Mutating a helical minibinder against RteC

The starting design is a 91-residue minibinder with three helices, modelled against the RteC protein of Prevotellaceae, possibly a single domain of it. Every structure and outcome here is computed, and no binding has been measured.

Target sequence: MSNKRDLKRTINYICSDLFAECIAASLYSGEPDQENVKALLASILNIHTNYICRISHPEPGVEKKLYFKNLIKNFNKDVSEVIDQINAMQ

Starting binder sequence: MSEKIFEIVIEFLELIYGLGETDDDFKEYVEEFVEKVSDGIGRIAERYRKASDDDEGTTDDVDKEILAEIVEIIRSFMRKLLEALEKKADD

A model of the two together, with the target as the first chain:
């Protein structure tokens, strides 16, 4: 059974890995679009902040199990979109 | 090449630093990290230039080694930074 602390830790690890992978992809491309790289890095930080905040301050009136299930689903979707953009840089 | 990537990372860290601008401890943490990363990358870049001047192997292998070291430094920093931002959000 996951708790808030374990979920936050997982999000920290995934976002730090996405950040590093974005940098790695830009290095492999040779001539990266710096504006696009900066925008993607900013998106990763926004994802981190947004989901950490939602875990720390859940919306009242929503059943907790459903709330976190949807939160994880939406996080995974946002991560997948970032991965697609990282791959498109290569 | 590595100079452009280093500039992107530094500019982005300055953006993150601006987001934490009201926290003096956060500013000191970022400044210390930037100094350590700059020193490490500078030493790696100097090794790369010397290897290129008198190159007996391929520059691809040296590029991969330097890239891995840079990525590892960034990953370690980001892990610590995101942990700090998480604790701040909990307050």

The binder's third helix lies along the target's helices, from Leu67 beside target Leu27 and Tyr28 to Asp90 beside target Lys8. Between them, binder Ile74, Met78 and Leu82 make largely nonpolar contacts, while Arg75 pairs with target Asp17. The first helix adds Phe12 against target Phe19 and Leu41, and Ile16 against target Leu45. Each round mutates binder residues in the running best, initially this design.

1. M78Q+E86D alters two residues of the third helix. Met78 rests on target Ser16 and Phe19, while Glu86 lies against target Lys8 and Ile52 and hydrogen-bonds to Asn12. Computed binding goes down, and the pair is dropped. The variant has no reliable placement on the target. A polar amide may suit Phe19 poorly, or the shorter acid may fit less well.

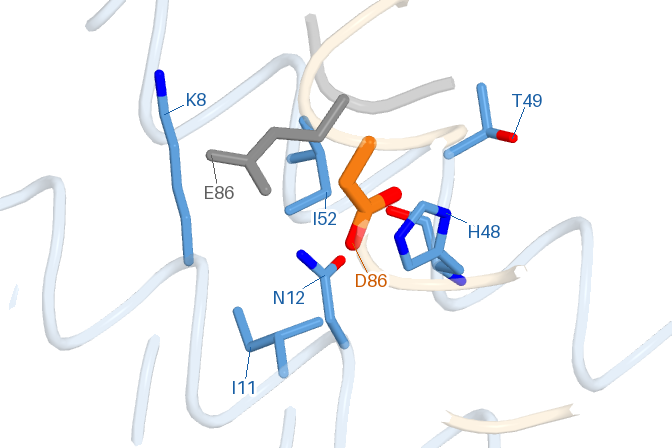
E86D near target Lys8, Asn12 and Ile52, with the old side chain gray, the new one orange and target residues blue. In every panel, a dashed line is a polar contact in that particular model; some don't hold up in repeat predictions, and the text doesn't count them.

2. E86L+A89N replaces the same glutamate and an alanine that grazes target Ile52 and His57. The pair is predicted to be harmful and is set aside. No dependable pose emerges, but leucine cannot supply the side-chain hydrogen bond to target Asn12, which is one possible cost.

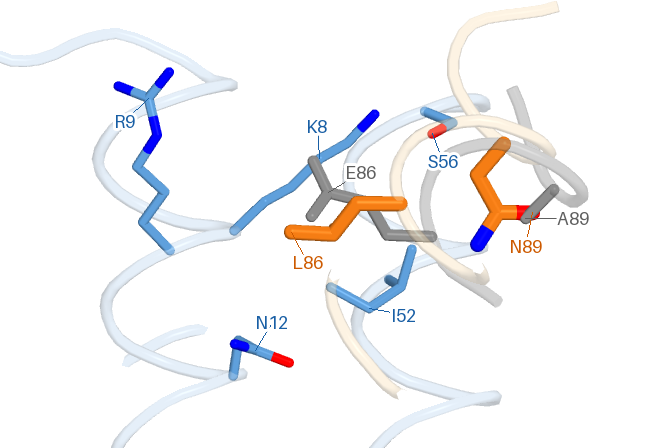
E86L+A89N with target Lys8, Asn12, Ile52 and Ser56.

3. In K4D+I8Q+I74K+E86M, Glu86 changes along with Ile74, which sits on target Ile23. Binder Lys4 only brushes target Glu31, as Ile8 does Val37 and Leu41. The variant scores below the starting design, which stays. Its position is uncertain, though a charge beside target Ile23 and an acid near Glu31 are both plausible liabilities.

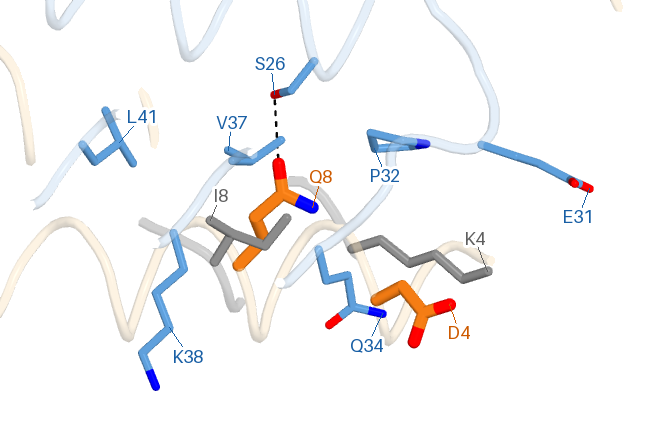
I8Q and K4D with target Glu31, Val37 and Leu41.

4. F12T+D90S removes an aromatic ring from target Phe19 and Leu41, and an aspartate that forms a salt bridge with target Lys8 and a hydrogen bond with Ser56. Computed binding goes up, making this the running best. Thr12 touches target Phe19 and Ile23, and Ser90 hydrogen-bonds to both Lys8 and Ser56, although binder Leu82 loses target Asn12. The smaller threonine may let the first helix settle differently, but its share cannot be separated from the serine's.

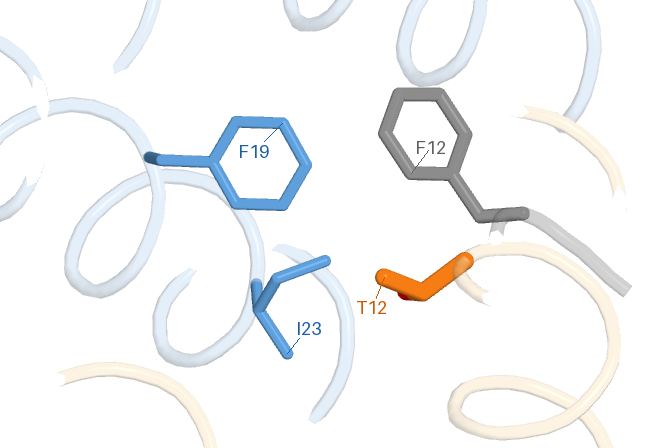
F12T with target Phe19 and Ile23.

5. L15F+R75I+L82M+L85M exchanges three leucines and an arginine. Leu15 contacts target Leu41, Ala42 and Leu45, and Leu82 contacts Cys15, Ser16 and His48, which Leu85 skims. Arg75 lies over target Ala20 and forms salt bridges with Asp17 and Glu21. The set is predicted to be harmful and is discarded. The pose is unresolved, but isoleucine cannot pair with either acid, which may contribute.

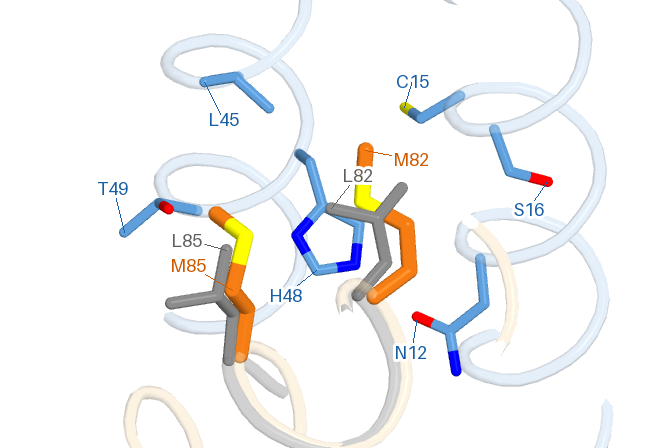
L82M and L85M with target Cys15, Ser16 and His48.

6. E11R+L67T+I74R+E83D changes Leu67, on target Leu27 and Tyr28, and Ile74, now on target Phe19 and Ile23. Glu11 makes only glancing contact with target Gln34 and Lys38, and Glu83 with Asn12. Computed binding goes down sharply, leaving the running best in place. With no trustworthy pose, one can only infer that polar groups suit the two hydrophobic patches badly.

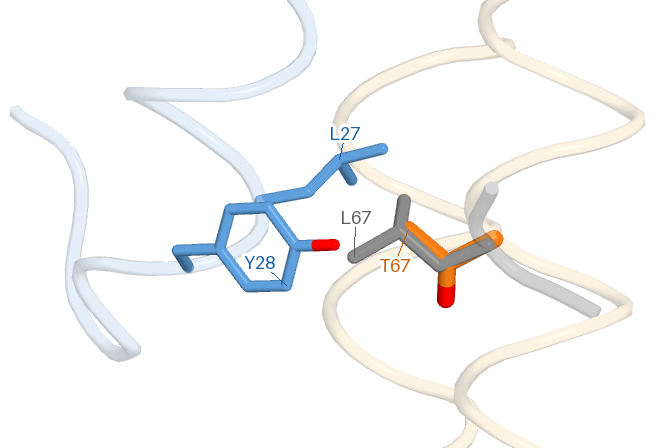
L67T with target Leu27 and Tyr28.

7. E86N+D91N converts two acids to amides. Glu86 still meets target Lys8, Asn12 and Ile52, whereas the terminal Asp91 hardly reaches target His57. The variant scores far below the running best and is abandoned. It cannot be placed with confidence. Glu86 has much more contact to lose, so its replacement is the likelier cause.

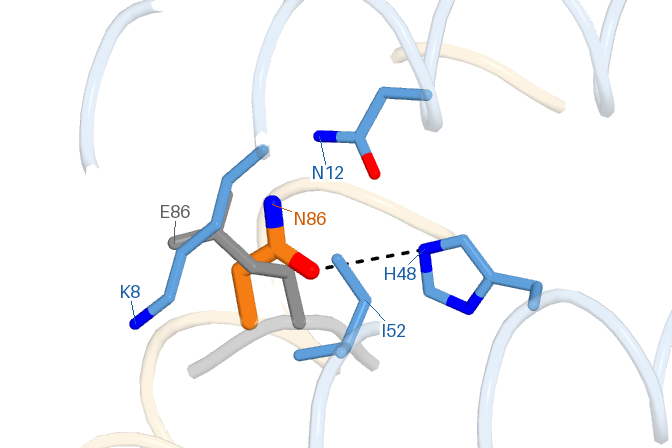
E86N with target Lys8, Asn12 and Ile52.

8. I8L+L15F+I74D+D91Y revisits Leu15, Ile74 and Asp91, with their contacts as before, and Ile8, which now lies on target Leu27 and Pro32. The combination is predicted to be very harmful and is not kept. Again the pose is unclear. Aspartate beside target Phe19 and Ile23 is a suspect, since shielding a charge from water is costly.

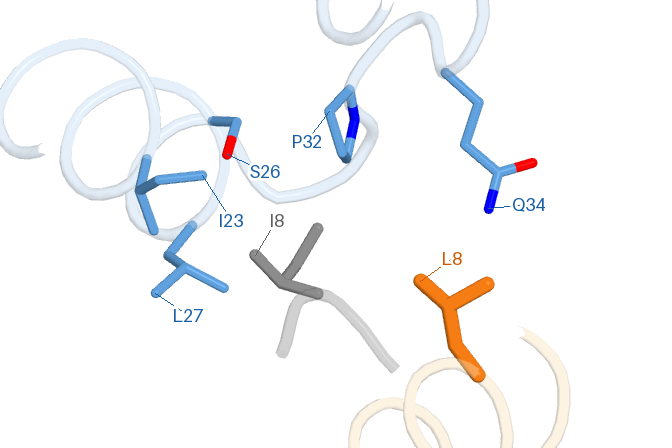
I8L with target Leu27 and Pro32.

9. I8N+K64R+I70V+L82F includes Ile8, on target Leu27 and Pro32, and Leu82, on target Cys15, Ser16 and His48. Lys64 grazes target Tyr28, and Ile70 has no stable partner. This variant scores above the running best and replaces it. Phe82 keeps the leucine's contacts and adds target Asn12, Phe19 and Leu45, suggesting that the ring fills spare room. Asn8 hydrogen-bonds to the backbone of target Gly30, while Arg64 and Val70 touch the target only lightly. Binder Leu15 shifts toward target Gln34 and Val37, and Thr12 leaves target Phe19. No single mutation can take the credit.

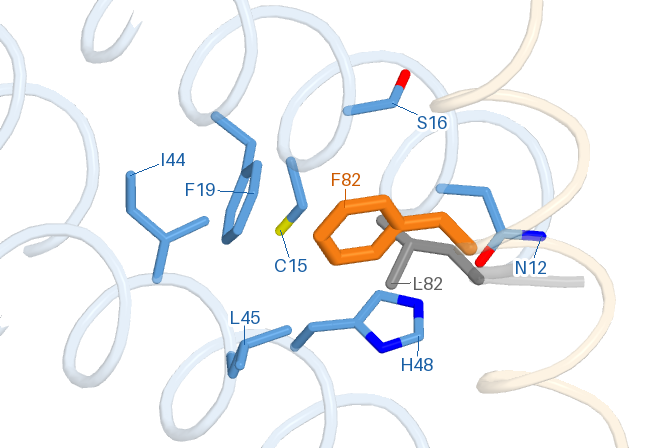
L82F with target Asn12, Cys15, Ser16, Phe19, Leu45 and His48.

10. L15F+F82L restores leucine at position 82 and enlarges Leu15, now against target Gln34, Val37 and Lys38. Computed binding goes down, so Leu15 and Phe82 stay. Leu82 reaches only target Cys15, Ser16 and His48, while Phe15 meets Lys38 and Ala42. This supports a role for the ring at 82, although L15F, present in every case with other mutations, has accompanied a decline each time.

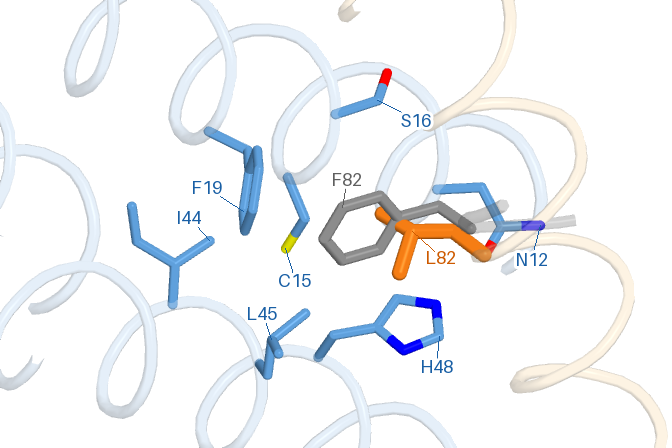
F82L with target Cys15, Ser16, Phe19, Leu45 and His48.

11. E7T+R47K+A89L changes two residues without lasting target contacts, together with Ala89, which now rests on target Thr49 and Ile52. The set is predicted to be helpful and is carried forward. Leu89 has the same partners and may cover them more fully. Thr7 and Lys47 remain off the interface, and binder Met78 loses target Ser16.

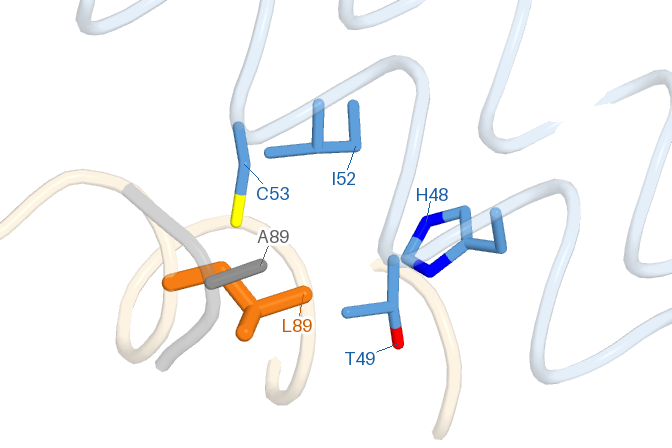
A89L with target Thr49, Ile52 and Cys53.

12. R75Y+R79E replaces two arginines. Arg75 pairs with target Asp17 and Glu21, and Arg79 pairs with Asp17 while leaning on Tyr13. Computed binding goes down steeply, and both arginines are retained. Tyr75 lies across target Asp17, Ala20 and Glu21, hydrogen-bonding to the last, and Glu79 still touches Tyr13. The salt bridges are gone, however, and this acidic patch probably needs positive charge opposite it.

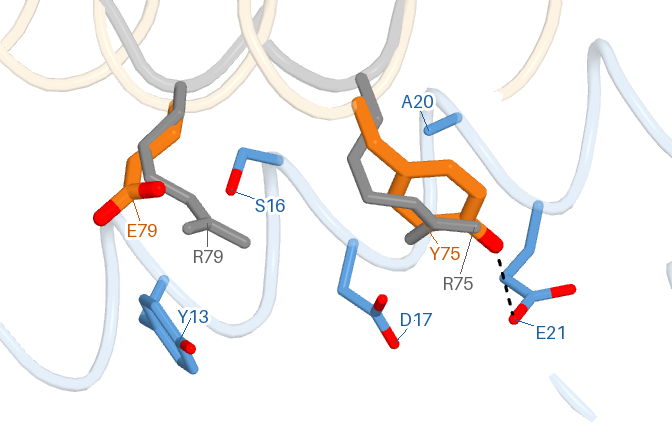
R75Y+R79E with target Tyr13, Asp17, Ala20 and Glu21.

13. I5V+L67I trims Ile5, by now without a steady target contact, and reshapes Leu67 against target Leu27 and Tyr28. The pair scores above the running best and is adopted. Val5 stays clear of the target, and Ile67 keeps both partners. Binder Arg64 now settles on target Tyr28, Val71 on Ala20 and Asp23 on Leu45, so a subtle reseating may account for the gain.

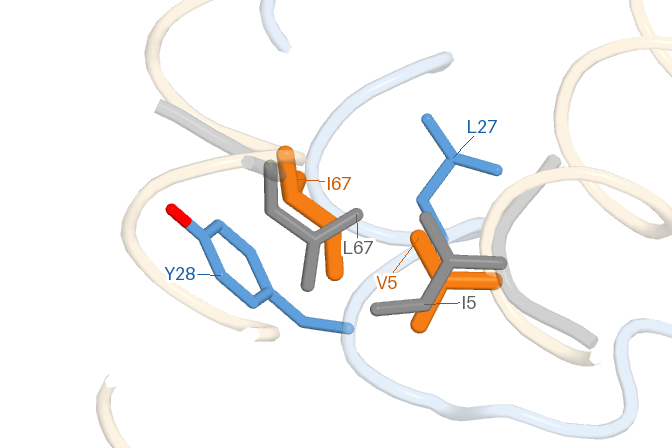
L67I and I5V with target Leu27 and Tyr28.

14. M1L+V71T+E86D involves Met1, which has no regular target contact, Val71 on target Ala20 and Ala24, and Glu86 on target Lys8, Asn12 and Ile52. The mutations are predicted to be strongly harmful and are rejected. Thr71 and Asp86 keep those partners, including the hydrogen bond to Asn12, so contacts explain little. A hydroxyl against two alanines may be unfavorable, and both new residues tend to form helices less readily.

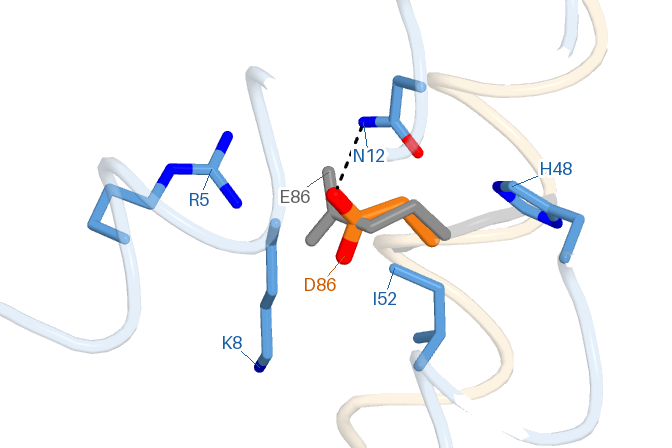
E86D with target Lys8, Asn12 and Ile52.

15. E11R+F26I+I67L+E83F alters Phe26, on target Leu45, and Ile67, on target Leu27 and Tyr28. Glu11 and Glu83 just brush target Gln34 and Asn12, respectively. The variant scores far below the running best, which stands. Leu67 keeps its partners, Arg11 lies against target Gln34, and Phe83 covers Asn12 and Tyr13. Ile26 no longer holds target Leu45, and the first helix loses contacts too, apparently outweighing these additions.

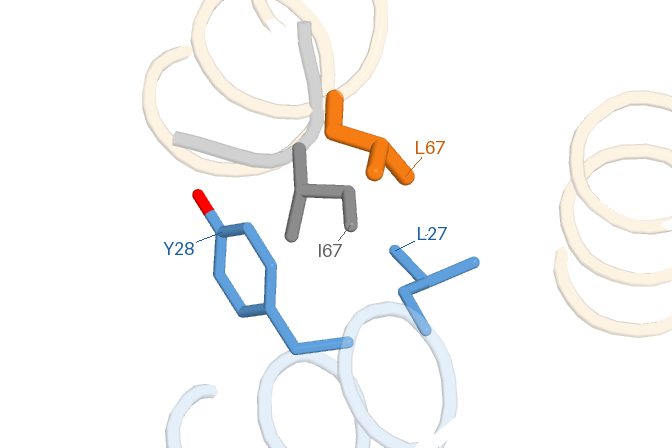
I67L with target Leu27 and Tyr28.

16. Y17S+F26L replaces Tyr17, which makes no consistent target contact, and Phe26, on target Leu45. Computed binding goes down a long way, and neither mutation is kept. Leu26 fails to maintain that contact, as isoleucine did, and binder Asp23 also loses it. The ring's reach probably matters, though Y17S might separately disturb the binder's fold.

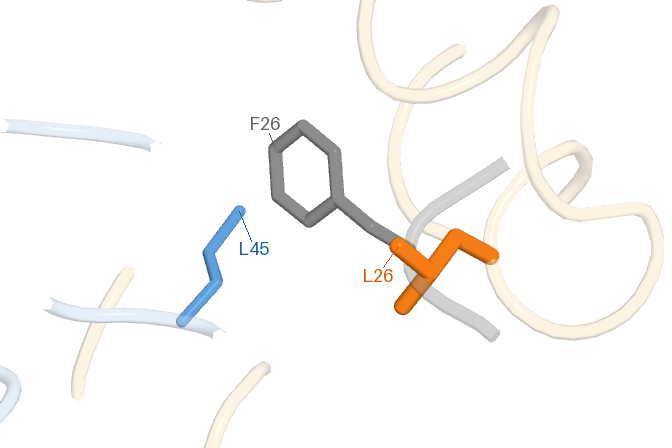
F26L with target Leu45.

The best design overall comes from round 13 and combines the mutations of rounds 4, 9, 11 and 13. It scores far above the start in predicted binding, and its interface is modelled with confidence.

Final binder sequence: MSEKVFTNVIETLELIYGLGETDDDFKEYVEEFVEKVSDGIGRIAEKYRKASDDDEGTTDDVDREIIAEVVEIIRSFMRKLFEALEKKLSD

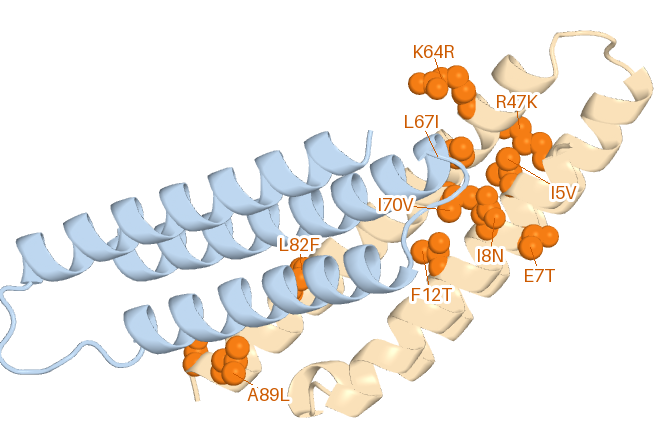
The final complex, with the target pale blue, the binder pale orange and side chains that differ from the start as orange spheres.

The predictions favor a continuous hydrophobic face on the binder's third helix, although no mutation was tested alone. That face places Ile67 on target Leu27 and Tyr28, Val71 on Ala20 and Ala24, Ile74 on Ile23, Met78 on Phe19, and Leu89 on Thr49, Ile52 and Cys53. Aromatic rings appear preferable at binder positions 82, between target Phe19, Leu45 and His48, and 26, against target Leu45. The first helix contributes a small Thr12 on target Ile23, with Leu15, Ile16 and Leu19 extending the nonpolar surface.

The favored polar partners are binder Arg75 opposite target Asp17 and Glu21, with Arg79 nearby, Glu86 at target Asn12, Ser90 at target Lys8 and Ser56, and Asn8 at the target's Gly30 backbone. The predictions argue against charge at binder position 74, polar residues at 67, 71 or 78, phenylalanine at 15, smaller side chains at 26, and replacing Arg75 or Glu86.